Scientist: The target is a sulfur relay protein of the TusE/DsrC/DsvC family, from Betaproteobacteria: MSYTINGVEKEVDDYGYLLEPDFSEEAVQVIADACGITLTEQHRKVVDYLRTKFKEDGHTPNMRNLIKGLQEEGDLPEADSALLFDLFPDGGAAKQGCKVAGLPQPKGKGGY

The starting design is an 87-residue minibinder: SLRRELEELAAEVAREFGIDPSALDPYVREMEELEPDEEVMDEIADLLYDRMFEARRRGERPSAERIARESMGESVRIARRAAAARQ

Where do they meet?

Colleague: Binder helices 1 and 3 face a site with basic target residues R64 and K68, nonpolar M63, I67 and F85, and acidic D80, D86 and D90. Every structure and outcome here is computed, with no binding measurements involved.

Scientist: What does F53->L do?

Colleague: Binder F53, in helix 3, rests against target F85 and G91. The mutant is a better predicted binder and becomes the working design. Leucine keeps both contacts, while binder Y49 and M52 now reach target F85 too. The smaller side chain may let its neighbours settle around that ring.

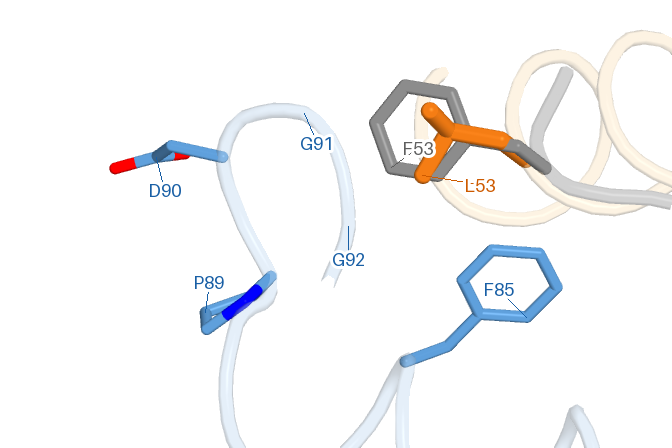
F53->L near target F85, P89, D90 and G91, with the old side chain gray, the new one orange and target residues blue. Only one of the repeated predictions is pictured each time, with dashes for its possible hydrogen bonds; the text follows the consensus of the predictions, so the two can differ.

Scientist: And A45->M + M52->L + R56->Y?

Colleague: Along helix 3, A45 touches target R64, M52 and R56 touch target F85, and R56 forms a salt bridge with target D86. The predicted loss is large, so the working design stays. M45 still meets target R64, L52 grazes target S81, and Y56 lies against target S81, A82 and F85. The binder shifts, and its E5 loses salt bridges to target R64 and K68, which new contacts elsewhere apparently cannot offset.

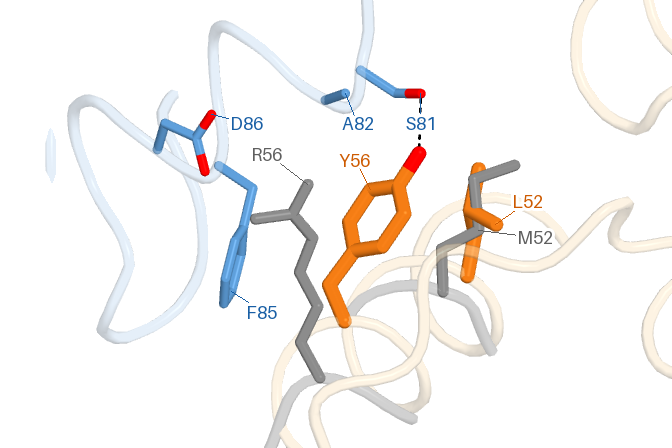
R56->Y and M52->L beside target S81, A82, F85 and D86.

Scientist: What about M41->D + D42->S + M52->Y?

Colleague: M41 leans on target R64, D42 bonds to target N62 and R64, and M52 contacts target F85. This is predicted to impair binding severely and is dropped. No reliable binding arrangement emerges, so contacts cannot tell us which mutation is responsible.

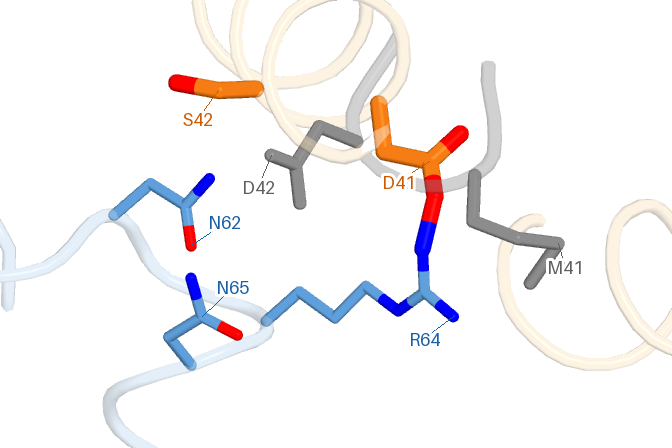
D42->S and M41->D near target N62, R64 and N65.

Scientist: How does E16->F fare?

Colleague: E16, in helix 1, has no consistent target contact. The mutant is a much poorer predicted binder and is set aside. The new ring only brushes target F85, which does not explain so large an effect.

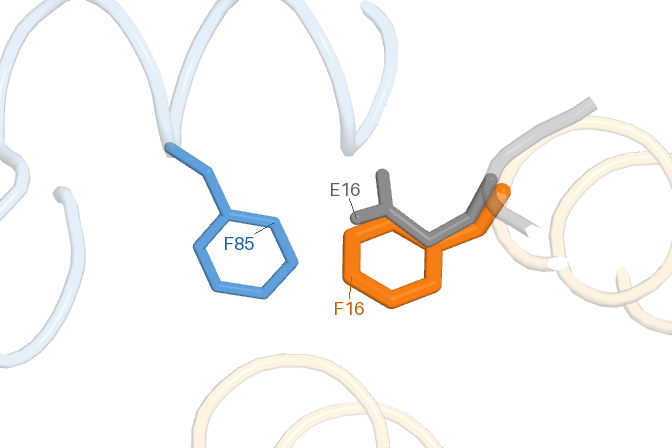
E16->F with target F85.

Scientist: And E38->L + D42->I + R56->D?

Colleague: In helix 3, E38 and D42 pair with target R64, D42 also bonds to target N62, and R56 meets target F85 and D86. There is a large predicted loss, and nothing is kept. The binder's placement is uncertain, but plausibly it hurts to strip polar partners from target R64 while putting an acid near target D86.

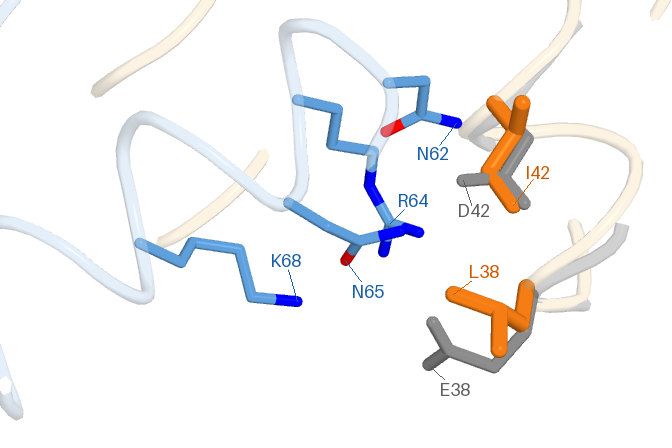
D42->I and E38->L laid onto the earlier pose, near target N62, R64, N65 and K68.

Scientist: What happens with E39->R?

Colleague: E39, also in helix 3, makes no lasting target contact. Predicted binding is essentially unchanged, and E39 stays. Arginine finds no partner either, although binder D42 gains a hydrogen bond to target N65. The position probably lies too far from the target for its charge to matter much.

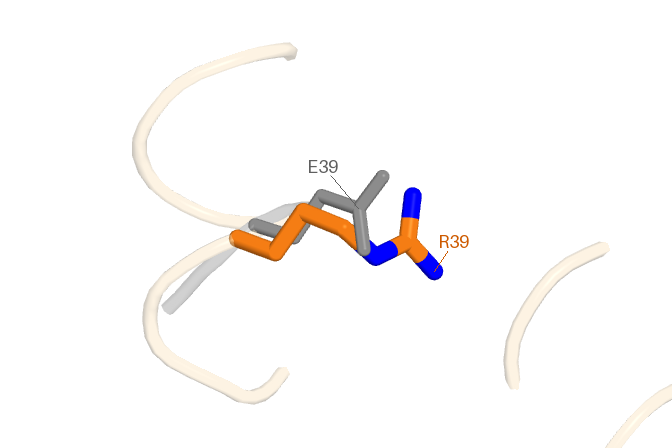
E39->R, with no target residue close enough to draw.

Scientist: And E12->Q + R15->V + Y49->A?

Colleague: In helix 1, E12 hydrogen-bonds to target S81 and R15 pairs with target D80. Y49, in helix 3, nestles among target M63, R64, I67, S81 and F85. This much poorer predicted binder is discarded, and it has no dependable pose. Removing the tyrosine ring could hollow out the interface, though the other mutations may contribute.

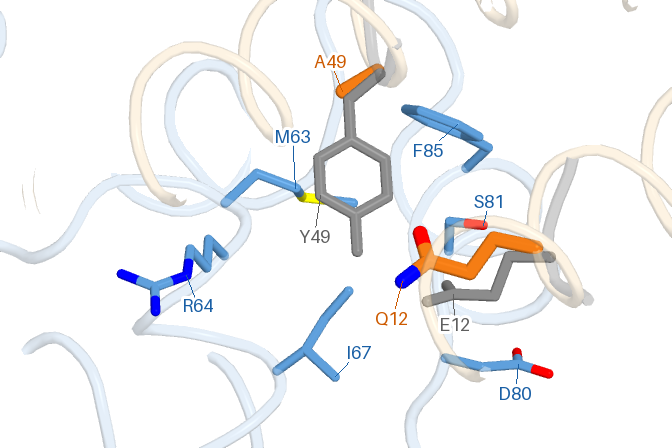
Y49->A and E12->Q laid onto the earlier pose, with target M63, R64, I67, D80, S81 and F85.

Scientist: What does D42->N + S63->G + A82->G do?

Colleague: D42 has a hydrogen bond to target N62 and a salt bridge to target R64. The binder's own S63, in a loop, and A82, in helix 4, have no regular target partners. The combination is predicted to improve binding, and all three enter the working design. N42 hydrogen-bonds to target N62 and R64, suggesting a neutral amide can replace the acid. Neither glycine engages the target, but no mutation can be credited alone.

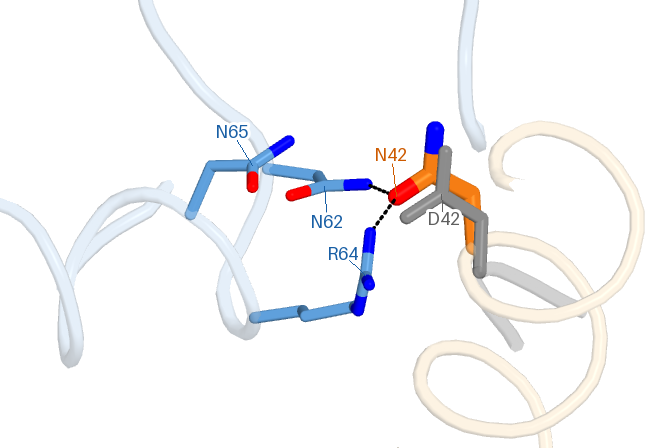
D42->N beside target N62, R64 and N65.

Scientist: How about M41->Q + M52->L + R56->Y?

Colleague: M41 now just skims target R64, while M52 and R56 cover target F85 and R56 pairs with target D86. The predicted loss is large, leaving the working design unchanged. No trustworthy pose results. Both mutants containing M52->L + R56->Y fare badly, casting suspicion on that pair without isolating either member.

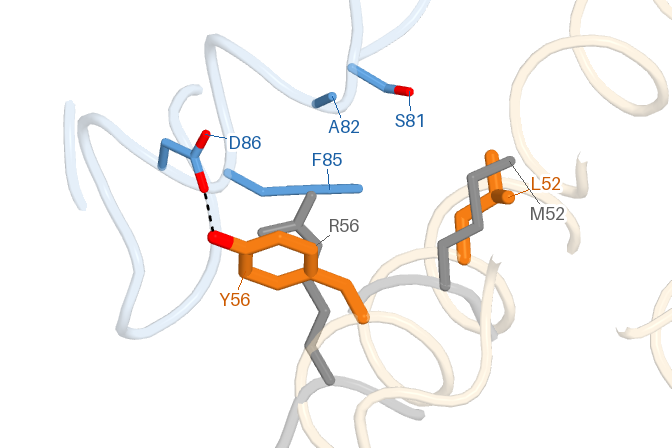
R56->Y and M52->L near target S81, A82, F85 and D86.

Scientist: And E5->N + R56->N?

Colleague: E5, in helix 1, bridges to target R64 and K68, and R56 holds target F85 and D86. These mutations are predicted to impair binding greatly and are not retained. N5 scarcely reaches target R64, and N56 has no stable contact. The short, neutral side chains probably loosen both ends of the interface.

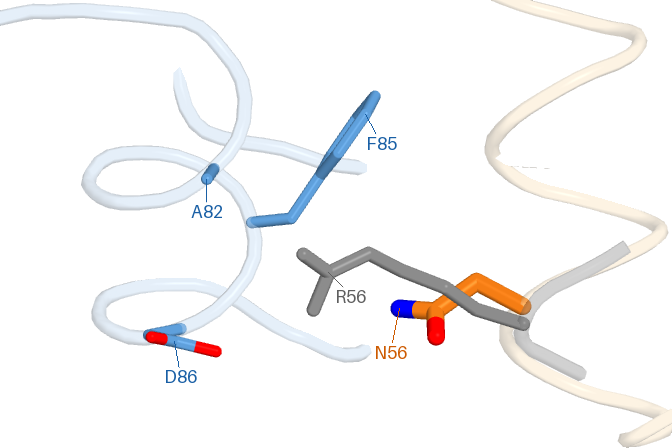
R56->N with target A82, F85 and D86.

Scientist: What comes of E5->R + E38->I + Y49->F?

Colleague: Both glutamates pair with target R64, E5 also with target K68, and Y49 fills the centre around target M63 and I67. The mutant is a far poorer predicted binder and is dropped. Its placement is unresolved. Repulsion between the new arginine and the basic patch is plausible, and the cost of losing the tyrosine hydroxyl cannot be separated out.

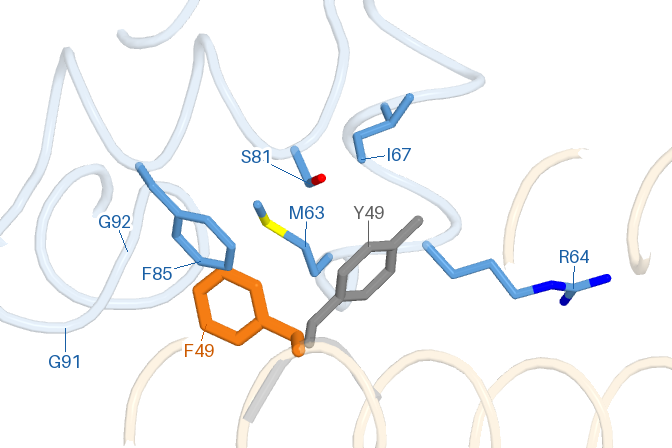
Y49->F laid onto the earlier pose, among target M63, R64, I67, S81 and F85.

Scientist: And E5->I + E38->L + R56->T?

Colleague: The glutamates supply salt bridges to the target's basic patch, and R56 supplies one to target D86. A large predicted loss rules this mutant out. With no convincing pose, I can only infer that these uncharged side chains fail to replace what the charged ones provide.

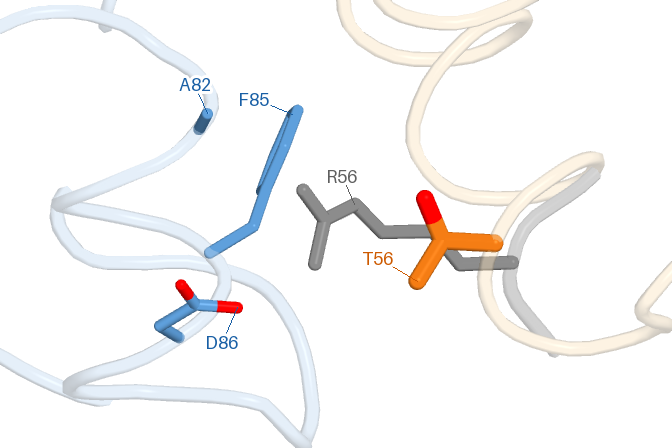
R56->T laid onto the earlier pose, near target A82, F85 and D86.

Scientist: What does E16->F do in the current working design?

Colleague: E16 still lacks a steady partner. The mutation is again predicted to impair binding, plainly this time rather than severely, and is left out. F16 grazes target F85, and binder E12 loses its hydrogen bond to the target S81 backbone, so the ring may disturb its neighbour.

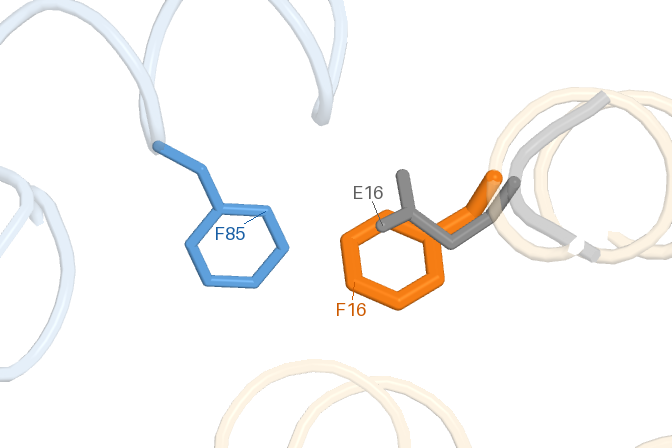
E16->F near target F85.

Scientist: And E16->V + R56->W?

Colleague: E16 is unpartnered, while R56 lies on target F85 and pairs with target D86. This brings a predicted gain, and both mutations join the working design. V16 lightly touches target S81 and F85. W56 spreads over target A82, F85 and D86 and hydrogen-bonds to that aspartate, while binder R57 gains a salt bridge to target D90. Tryptophan probably suits this spot by combining a broad ring with a hydrogen-bond donor.

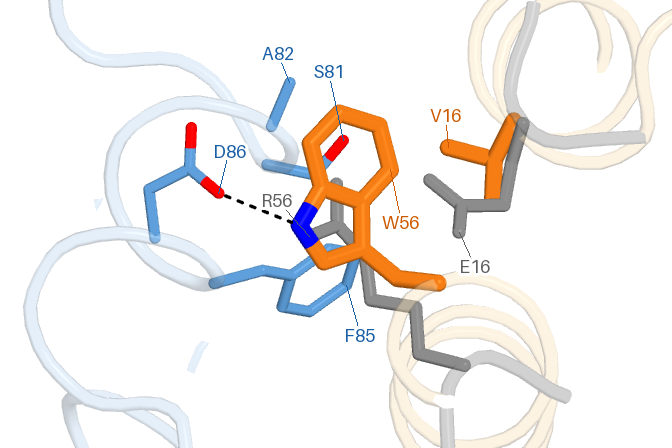
R56->W and E16->V beside target S81, A82, F85 and D86.

Scientist: What about W56->R alone?

Colleague: W56 covers target A82, F85 and D86. Restoring arginine gives a much poorer predicted binder, so tryptophan stays. R56 touches only target F85, without recovering its old salt bridge, and binder R57 loses target D90. This isolates tryptophan's value when V16 is present, but does not show that valine itself helps.

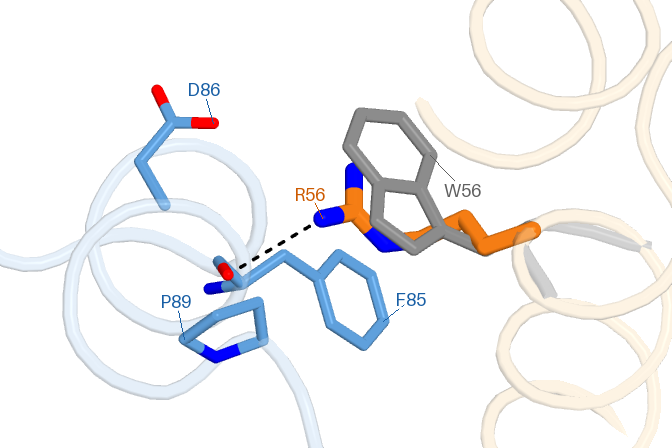
W56->R with target F85, D86 and P89, the old binder laid onto the new pose.

Scientist: And A45->D?

Colleague: A45 sits against target R64. Predicted binding is about the same, and alanine remains. D45 touches target N62 and hydrogen-bonds to the backbone of target M63 and R64. Binder E8, N42 and D46 gain contacts with target K68, Y112 and K95, respectively. However, E5 loses target K68, and E38 and N42 lose their bonds to target R64, so the changes seem to cancel.

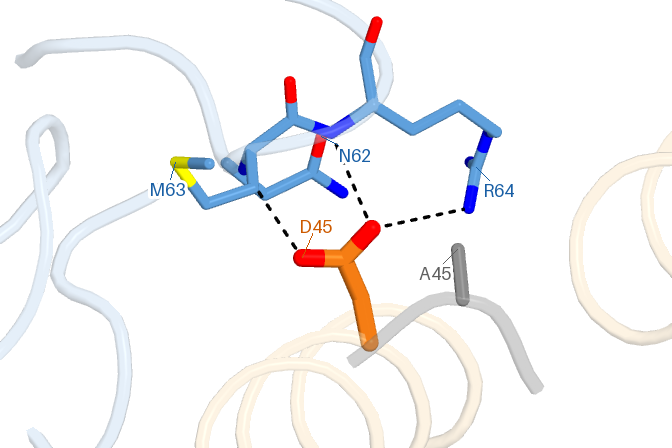
A45->D beside target N62, M63 and R64.

Scientist: Which design comes out best overall?

Colleague: The one carrying E16->V + D42->N + F53->L + R56->W + S63->G + A82->G. It is a far better predicted binder than the start, with a confidently modelled interface: SLRRELEELAAEVARVFGIDPSALDPYVREMEELEPDEEVMNEIADLLYDRMLEAWRRGERPGAERIARESMGESVRIARRGAAARQ

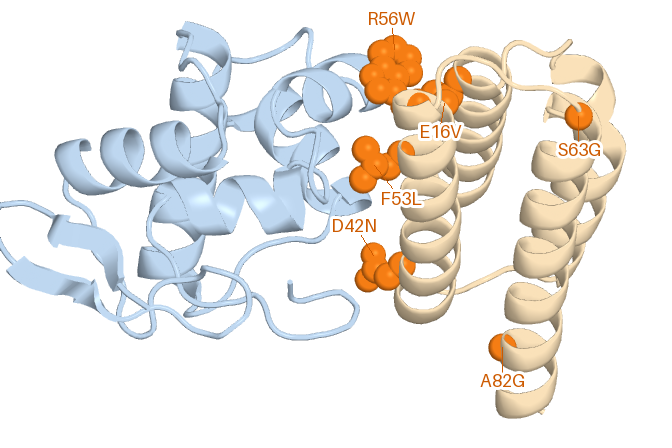
The whole final complex, with the target pale blue, the binder pale orange and side chains that differ from the start as orange spheres.

Scientist: So what does this target want from a binder?

Colleague: The predictions favor a nonpolar centre with matched polar edges, carried mostly by helix 3. Binder Y49 lays an aromatic ring against target M63, R64, I67 and S81. M52, L53 and W56 surround target F85, with leucine preferred to phenylalanine at 53 and tryptophan to arginine at 56. Those two preferences have the clearest support, coming from single mutations.

Around target R64 and K68, the predictions favor acids at binder positions 5 and 38 and a hydrogen-bonding residue such as asparagine at 42, while 45 accepts alanine or aspartate. Binder E12, E43, D46 and R57 add polar links to target S81, K109, N62 and D90, respectively.

They disfavor phenylalanine at binder position 16, along with combinations that remove the acids facing target R64, cut away the Y49 ring or put a short side chain at 56, although those combined mutants leave each mutation's share uncertain.